# Designing a minibinder against a bacterial glyoxalase-family protein

The target is a bacterial protein of the glyoxalase/bleomycin resistance protein/dioxygenase superfamily.

Target sequence: MKLYRIILPVTDIEKAVSFYSDILGIEGVRVSPGRHYFNLQGTILACYDPVADGDEIKTQWVFHENQYIYIATPNLDKIFEKIRKSNCLYVDDKISSMPWGERLFYVNDPFKNPICFVDETTIFTGD

Starting binder sequence: MDLDRMSLDELRALAYRLLRELGYARHQAEYPTAIMTDPEAVRRLIRRLQAMIRRGERYERRRQ

In silico complex, binder last:
Amino acid sequence: MKLYRIILPVTDIEKAVSFYSDILGIEGVRVSPGRHYFNLQGTILACYDPVADGDEIKTQWVFHENQYIYIATPNLDKIFEKIRKSNCLYVDDKISSMPWGERLFYVNDPFKNPICFVDETTIFTGD
Amino acid sequence: MDLDRMSLDELRALAYRLLRELGYARHQAEYPTAIMTDPEAVRRLIRRLQAMIRRGERYERRRQ
């Protein structure tokens, strides 16, 4: 089995697309007025703005502060430099080398979604 | 403490505590210590963490 798609809550689909297409270096696919998909080698990062789709929202459509998304990349340093120039709400001041061997940094996107970018050559799976 | 005499569960617990002492958040400390299955790999991590503590290192905390 495979994790296929992750919904990323956003409140401005065009702002989300501008941010993610730039830092990921891919255009993605607009599948509805409020849904835009970025295919990350078979797993979909799905930006979803329900208001733009005319969907009813409950009291809040917001990030979950403890649901970190970890994205492995061959381009960690390039993505870090792009994010430092972006409209992210937070980014680490440097790429960290963790004691368990991973190179990574943490980001909050423009909607506060917590994301960690990891150098794919240093991914730690315990084995 | 003699790391060679500790069980895998004891080694994992020690590594977790040392990561927390260095300032790593719970979710950062839980993952590497939960997923390791080789006791020697955990001992190497513990030795590295102990050296970091002796140098007075701390994980840089997020500013807002």
């Amino acid at each position: 089995m495979k994790l296929y798609r992750i919904i990323l809550p956003v409140t401005d689909i065009e702002k989300a697309v501008s941010f993610y297409s730039d830092i990921l270096g891919i255009e993605g696919v607009r599948v509805s007025p409020g849904r835009h998909y970025f295919n990350l080698q078979g797993t979909i990062l799905a930006c979803y703005d329900p208001v733009a789709d005319g969907d009813e929202i409950k009291t809040q459509w917001v990030f979950h502060e403890n649901q970190y998304i970890y994205i492995a990349t061959p381009n960690l340093d390039k993505i870090f430099e792009k994010i430092r120039k972006s409209n992210c709400l937070y980014v680490d001041d440097k790429i960290s080398s963790m004691p368990w061997g991973e190179r990574l940094f943490y980001v909050n996107d423009p909607f506060k979604n917590p994301i960690c970018f990891v150098d794919e050559t240093t991914i730690f799976t315990g084995d | 403490m003699d790391l060679d005499r500790m069980s895998l569960d004891e080694l994992r617990a020690l590594a977790y505590r040392l990561l927390r002492e260095l300032g790593y958040a719970r979710h950062q400390a839980e993952y590497p210590t939960a997923i390791m299955t080789d006791p020697e790999a955990v001992r190497r991590l513990i030795r590295r963490l102990q050296a970091m503590i002796r140098r007075g290192e701390r994980y840089e905390r997020r500013r807002q």

All structures here are computed, so every effect on binding is a prediction and not a measurement.

## The middle loop and the helices beside it

What happens when the binder takes M36R + L45F, in its middle loop and helix 3? Predicted affinity is higher, and this becomes the best design so far. Arginine keeps methionine's packing against the target's F124 and adds a salt bridge to its D127. Phenylalanine touches the target's P99, as leucine did, and also reaches W100. Although the binder's P32 loses touch with F124, both new side chains plausibly help, and neither can claim the gain alone.

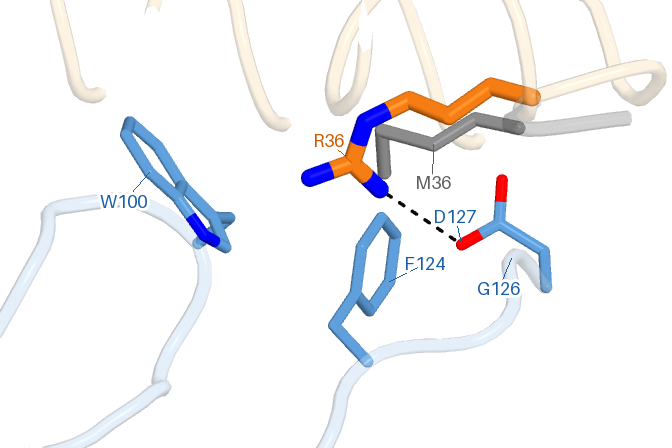
M36R near the target's W100, F124, G126 and D127, with the old side chain gray, the new one orange and target residues blue. These views use one predicted model apiece and draw its polar contacts as dashes; a bond that most other predictions lack is treated as absent in the text.

What if the same positions become R36S + F45V? Predicted affinity falls. Serine touches only the target's G126, giving up F124 and the salt bridge, while valine keeps W100 but loses P99. The smaller side chains probably cover too little surface, even though the binder's P32 regains F124 and its R44 hydrogen-bonds to the backbone of D127.

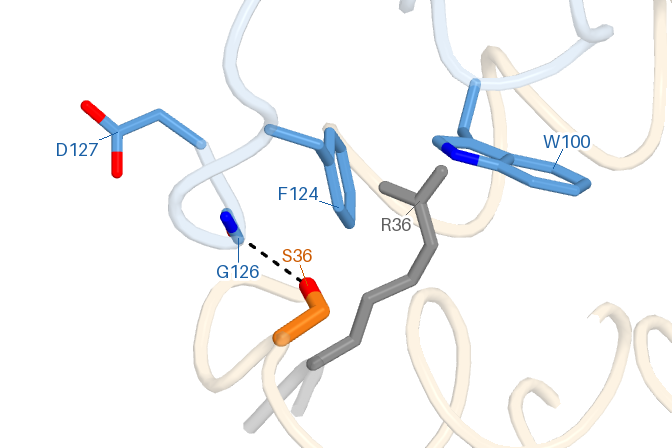
R36S with the target's W100, F124, G126 and D127.

How does the binder fare with Y31R + R48W, in helices 2 and 3? Its predicted affinity is far lower, and it has no reliable bound arrangement. The binder's Y31 had packed against the target's F124 and hydrogen-bonded to its backbone, whereas R48 only grazed P99. Losing the tyrosine looks the likelier cause, though the bulky tryptophan could also interfere.

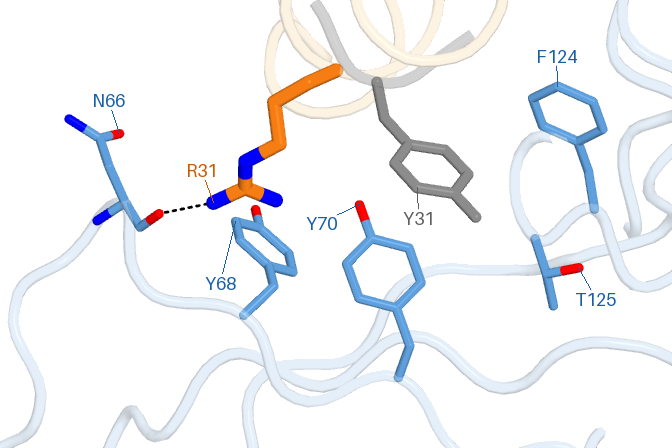
Y31R with the target's N66, Y68, Y70, F124 and T125.

Now consider F45M + R48S, both in helix 3: which way does the prediction move? Toward lower affinity. Methionine keeps the target's W100 but not P99, and serine loses arginine's marginal contact with that proline. Both variants that replace F45 thus give up P99, suggesting that a broad ring spans the two target residues well, although each carries a second edit.

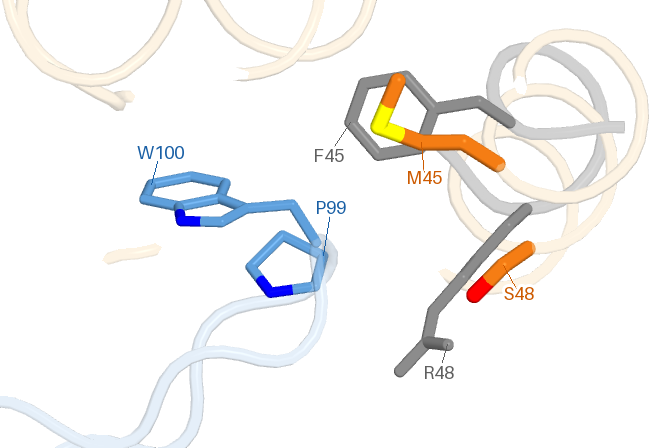
F45M + R48S with the target's P99 and W100.

What follows from Q28E + L49V, in helices 2 and 3? The variant has lower predicted affinity. Glutamate still lies against the target's Y106, as glutamine did, but valine no longer holds leucine's contact with P99. A new contact between the binder's R63 and the target's Y90 does not make up the difference. Thinner packing on the proline may be responsible, as may the added negative charge.

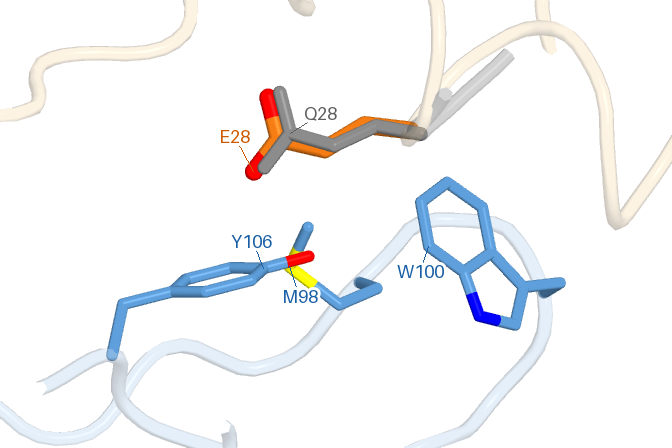
Q28E with the target's M98, W100 and Y106.

Where does R36Y + M52E, in the middle loop and helix 3, leave the design? Predicted affinity drops steeply, and the binder cannot be placed with confidence. Tyrosine cannot form arginine's salt bridge with the target's D127. Glutamate, meanwhile, brings a charge to where methionine covered the target's nonpolar P99, and burying a carboxylate there would probably be costly.

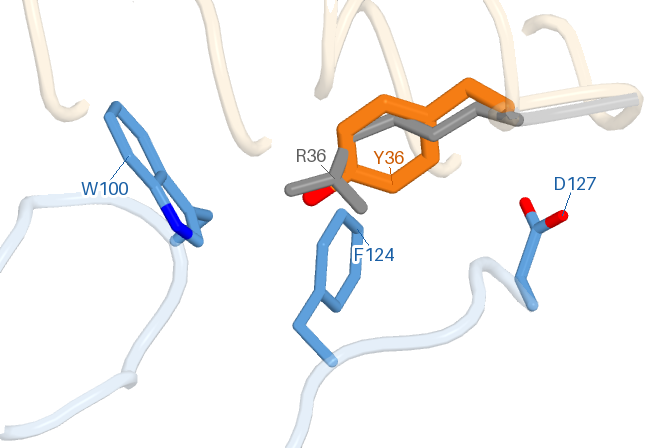
R36Y with the target's W100, F124 and D127.

## Around helix 1 and the connecting loops

Suppose M52E has a different partner, in the loop after helix 1: what does Y24Q + M52E do? Predicted affinity is again far lower, with no dependable model of the complex. The binder's Y24 had stretched across the target's M98, P99 and W100, a nonpolar patch that glutamine is poorly suited to cover. Two large losses now share M52E, which casts suspicion on it without isolating it.

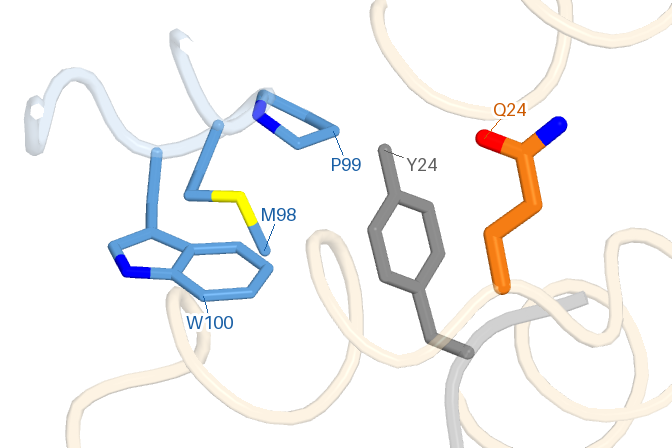
Y24Q, overlaid on the earlier design's pose, with the target's M98, P99 and W100.

And L19E + R36K, in helix 1 and the middle loop? This pair gives much lower predicted affinity and leaves the binder's position uncertain. Lysine retains the positive charge that faced the target's D127, so it is the milder edit chemically. Glutamate replaces a leucine that rested on the target's W100, and a charge at this nonpolar contact is the more plausible cause.

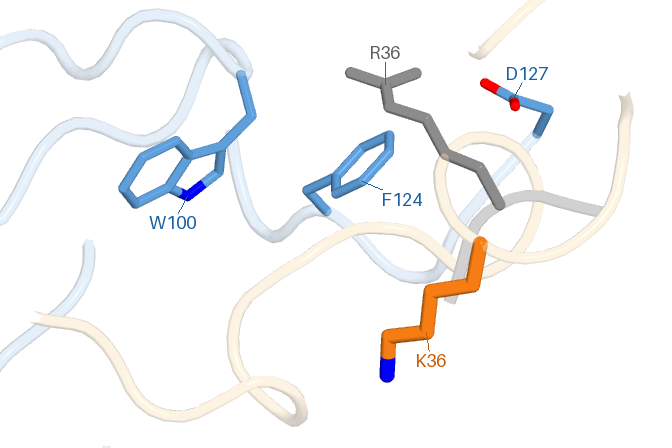
R36K, overlaid on the earlier design's pose, with the target's W100, F124 and D127.

What does D38N, in the middle loop, do by itself? It lowers predicted affinity. Aspartate only brushed the target's D127, while asparagine packs against it and makes a hydrogen bond involving the backbone. One might expect the removal of a negative charge beside D127 to help, so the contacts do not explain this result.

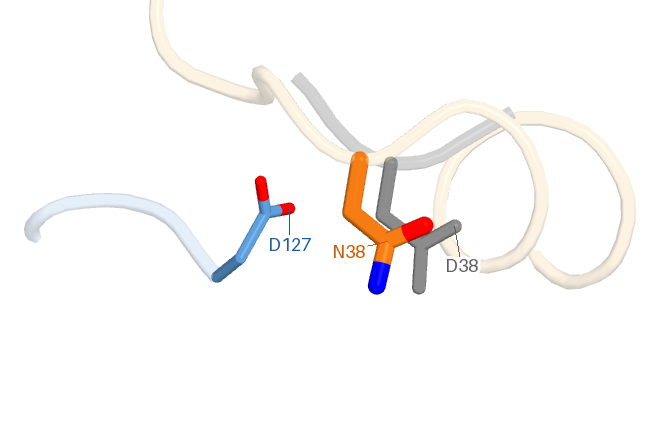
D38N with the target's D127.

How does H27R + R36M, in helix 2 and the middle loop, compare? Predicted affinity is about the same, and the edits are not kept. Arginine packs against the target's Y68 as histidine did, while methionine keeps F124 but loses the salt bridge. The binder's Q28 gains a hydrogen bond to the target's Y106, and its P32 regains F124. Either these changes offset the lost bridge, or the bridge contributes only modestly.

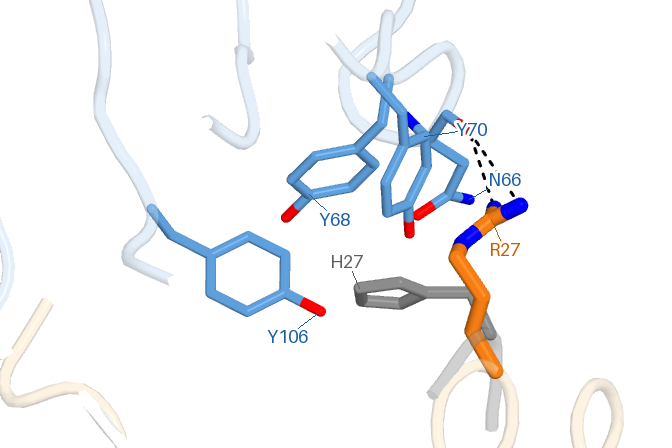
H27R with the target's N66, Y68, Y70 and Y106.

## The C-terminal tail and its partners

What comes of R61V, in the binder's tail? Predicted affinity rises, and the edit joins M36R + L45F in the best design so far. Arginine had touched the target's Y90 and Y106 and formed a salt bridge with D92, whereas valine packs against D92 and K94. The binder's R62 now hydrogen-bonds to the target's D93, including backbone to backbone, and its H27 reaches Y106. Valine favors extended backbones, so it may help the tail settle along the target, which would outweigh the lost bridge.

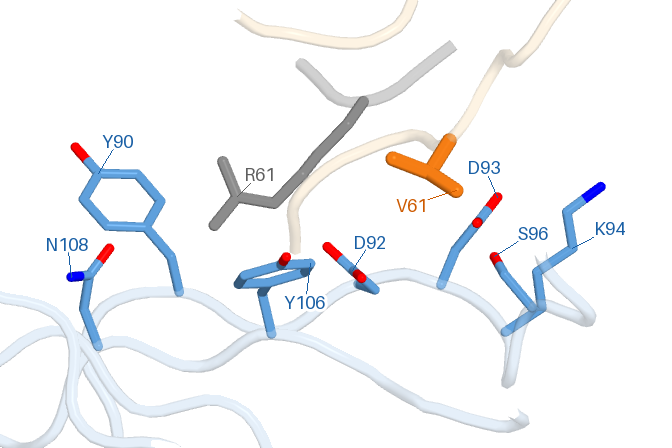
R61V with the target's Y90, D92, D93, K94, S96, Y106 and N108.

What about V61D at the same spot? The predicted affinity is far lower. Aspartate makes no lasting contact with the target, and both the R62 hydrogen bonds and the contact of H27 with Y106 disappear. The binder's R63 instead hydrogen-bonds to the target's Y68, suggesting a displaced tail. Repulsion from the target's D92 and D93 is a reasonable inference, since both arginine and valine do better here.

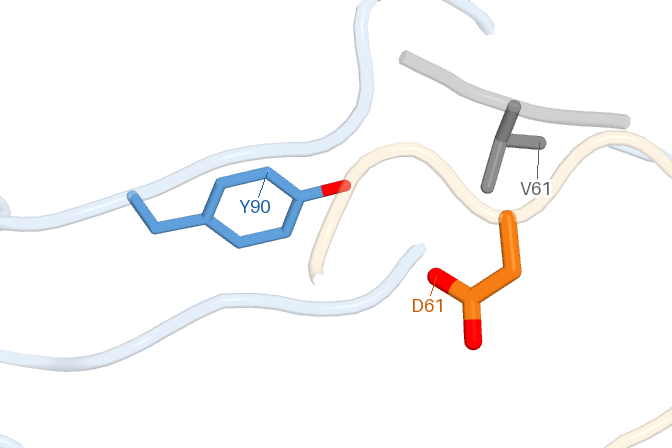
V61D, with the previous binder overlaid on the new pose, and the target's Y90.

What is the effect of Y31G + Q64I, in helix 2 and at the tip of the tail? Predicted affinity is much lower, and no convincing bound structure emerges. Glycine removes the ring and hydroxyl that engaged the target's F124, and may loosen the helix. The binder's Q64 had packed against the target's D93 and paired its backbone with V91. Isoleucine could in principle keep that backbone bond, so suspicion falls more on Y31G.

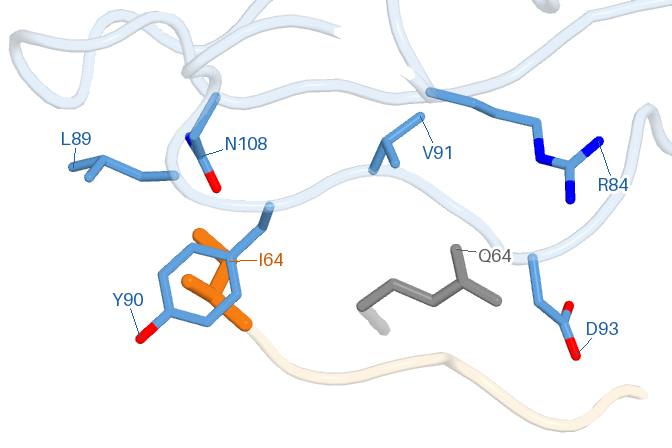
Q64I, overlaid on the earlier design's pose, with the target's R84, L89, Y90, V91, D93 and N108.

## Helix 2 and its neighbors

What should we expect from A34G + V42T, in helices 2 and 3? Predicted affinity is higher, and both edits are carried into the best design so far. Position 34 has no stable target contact before or after, and threonine only skims the target's D127, where valine made no steady contact. The binder's P32 also regains the target's F124. The middle loop may sit a little differently, but these small changes do not clearly explain the gain.

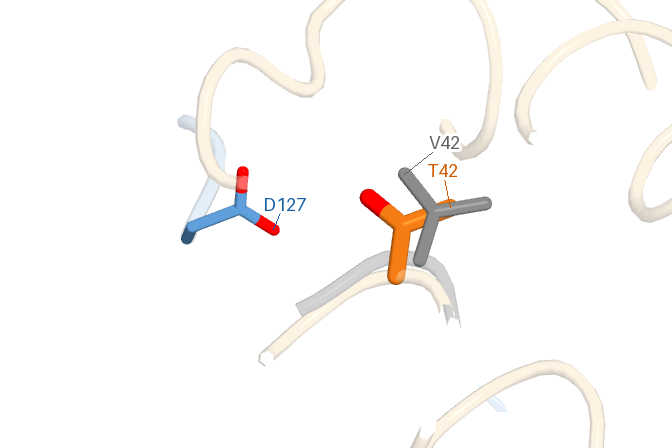
V42T with the target's D127.

What does Q28G, alone in helix 2, do? It makes predicted affinity far lower, with no trustworthy placement of the binder. Glutamine had packed against the target's Y106, and glycine has no side chain to offer. Because the edit stands alone, position 28 clearly matters to the prediction, perhaps both for that packing and for keeping the helix stable.

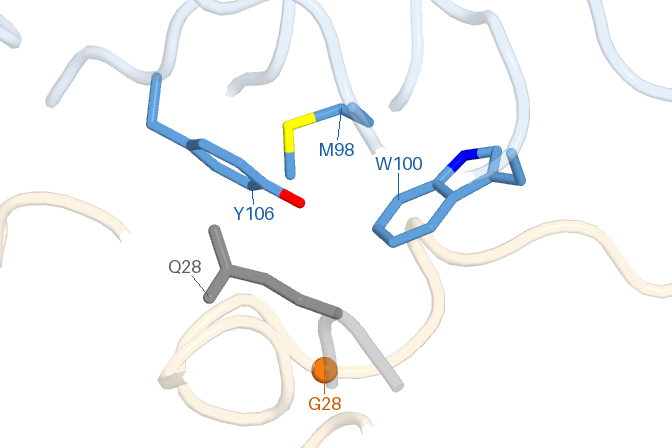
Q28G, overlaid on the earlier design's pose, with the target's M98, W100 and Y106.

How about Q28Y + R63M, in helix 2 and the tail? Here too predicted affinity falls a long way, and the complex is poorly defined. Tyrosine may be too bulky for glutamine's place beside the target's Y106. Methionine also lacks the polar group with which R63, lying against the target's Y90, hydrogen-bonded to N108. Either edit could account for the loss.

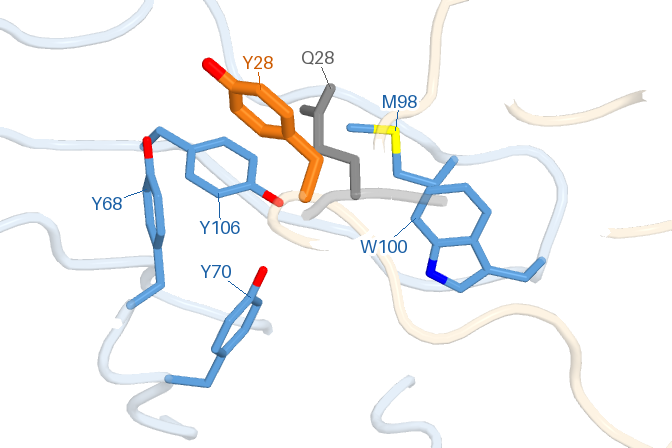
Q28Y with the target's Y68, Y70, M98, W100 and Y106.

What does Y31L + R36N bring to helix 2 and the middle loop? Far lower predicted affinity, and no clear binding position. Leucine is nonpolar but cannot supply tyrosine's hydrogen bond to the backbone of the target's F124. Asparagine is shorter than arginine and cannot form its salt bridge with D127. Both residues had packed against F124, so the pair probably weakens one patch from two sides.

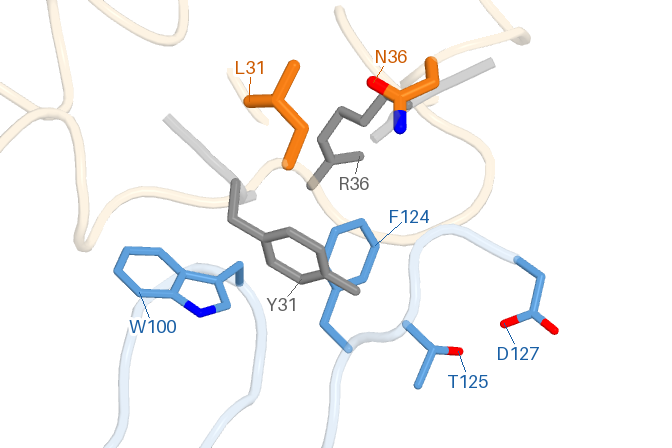
Y31L + R36N with the target's W100, F124, T125 and D127.

## The interface as a whole

The best design overall carries A34G + M36R + V42T + L45F + R61V. Its predicted affinity is far higher than that of the starting binder, and its interface is modeled with confidence.

Final binder sequence: MDLDRMSLDELRALAYRLLRELGYARHQAEYPTGIRTDPEATRRFIRRLQAMIRRGERYEVRRQ

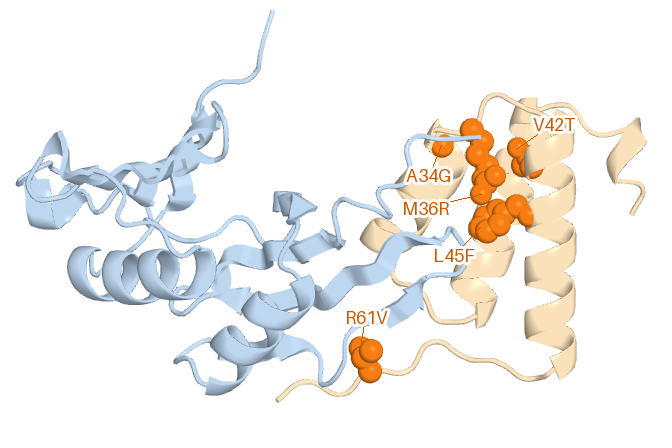
The whole final complex, with the target pale blue, the binder pale orange and the side chains that differ from the start as orange spheres.

Over the target's M98, P99 and W100, the predictions favor broad nonpolar coverage, supplied by the binder's L19, Y24, F45, L49 and M52. Variants that bring smaller, polar or acidic side chains to this patch all have lower predicted affinity, though each includes two edits.

At the target's F124, they favor tyrosine at binder position 31, offering both a ring and a hydrogen bond, with P32 and I35 packing nearby. All three variants lacking Y31 fare far worse, again with companion edits. Position 36 appears to suit a long side chain that reaches F124: arginine adds a salt bridge to D127, but methionine is tolerated alongside H27R. Near the target's Y106, glutamine is the favored residue at position 28, and glycine is one to avoid. Aspartate is preferred to asparagine at position 38, and G34 and T42 are favored as a pair, for reasons the contacts leave open.

Along the target's Y90 to K94, the predictions favor a tail that makes backbone hydrogen bonds through R62 and Q64, with R63 reaching N108. Position 61 does best with small, nonpolar valine, and should avoid aspartate beside the target's acidic D92 and D93.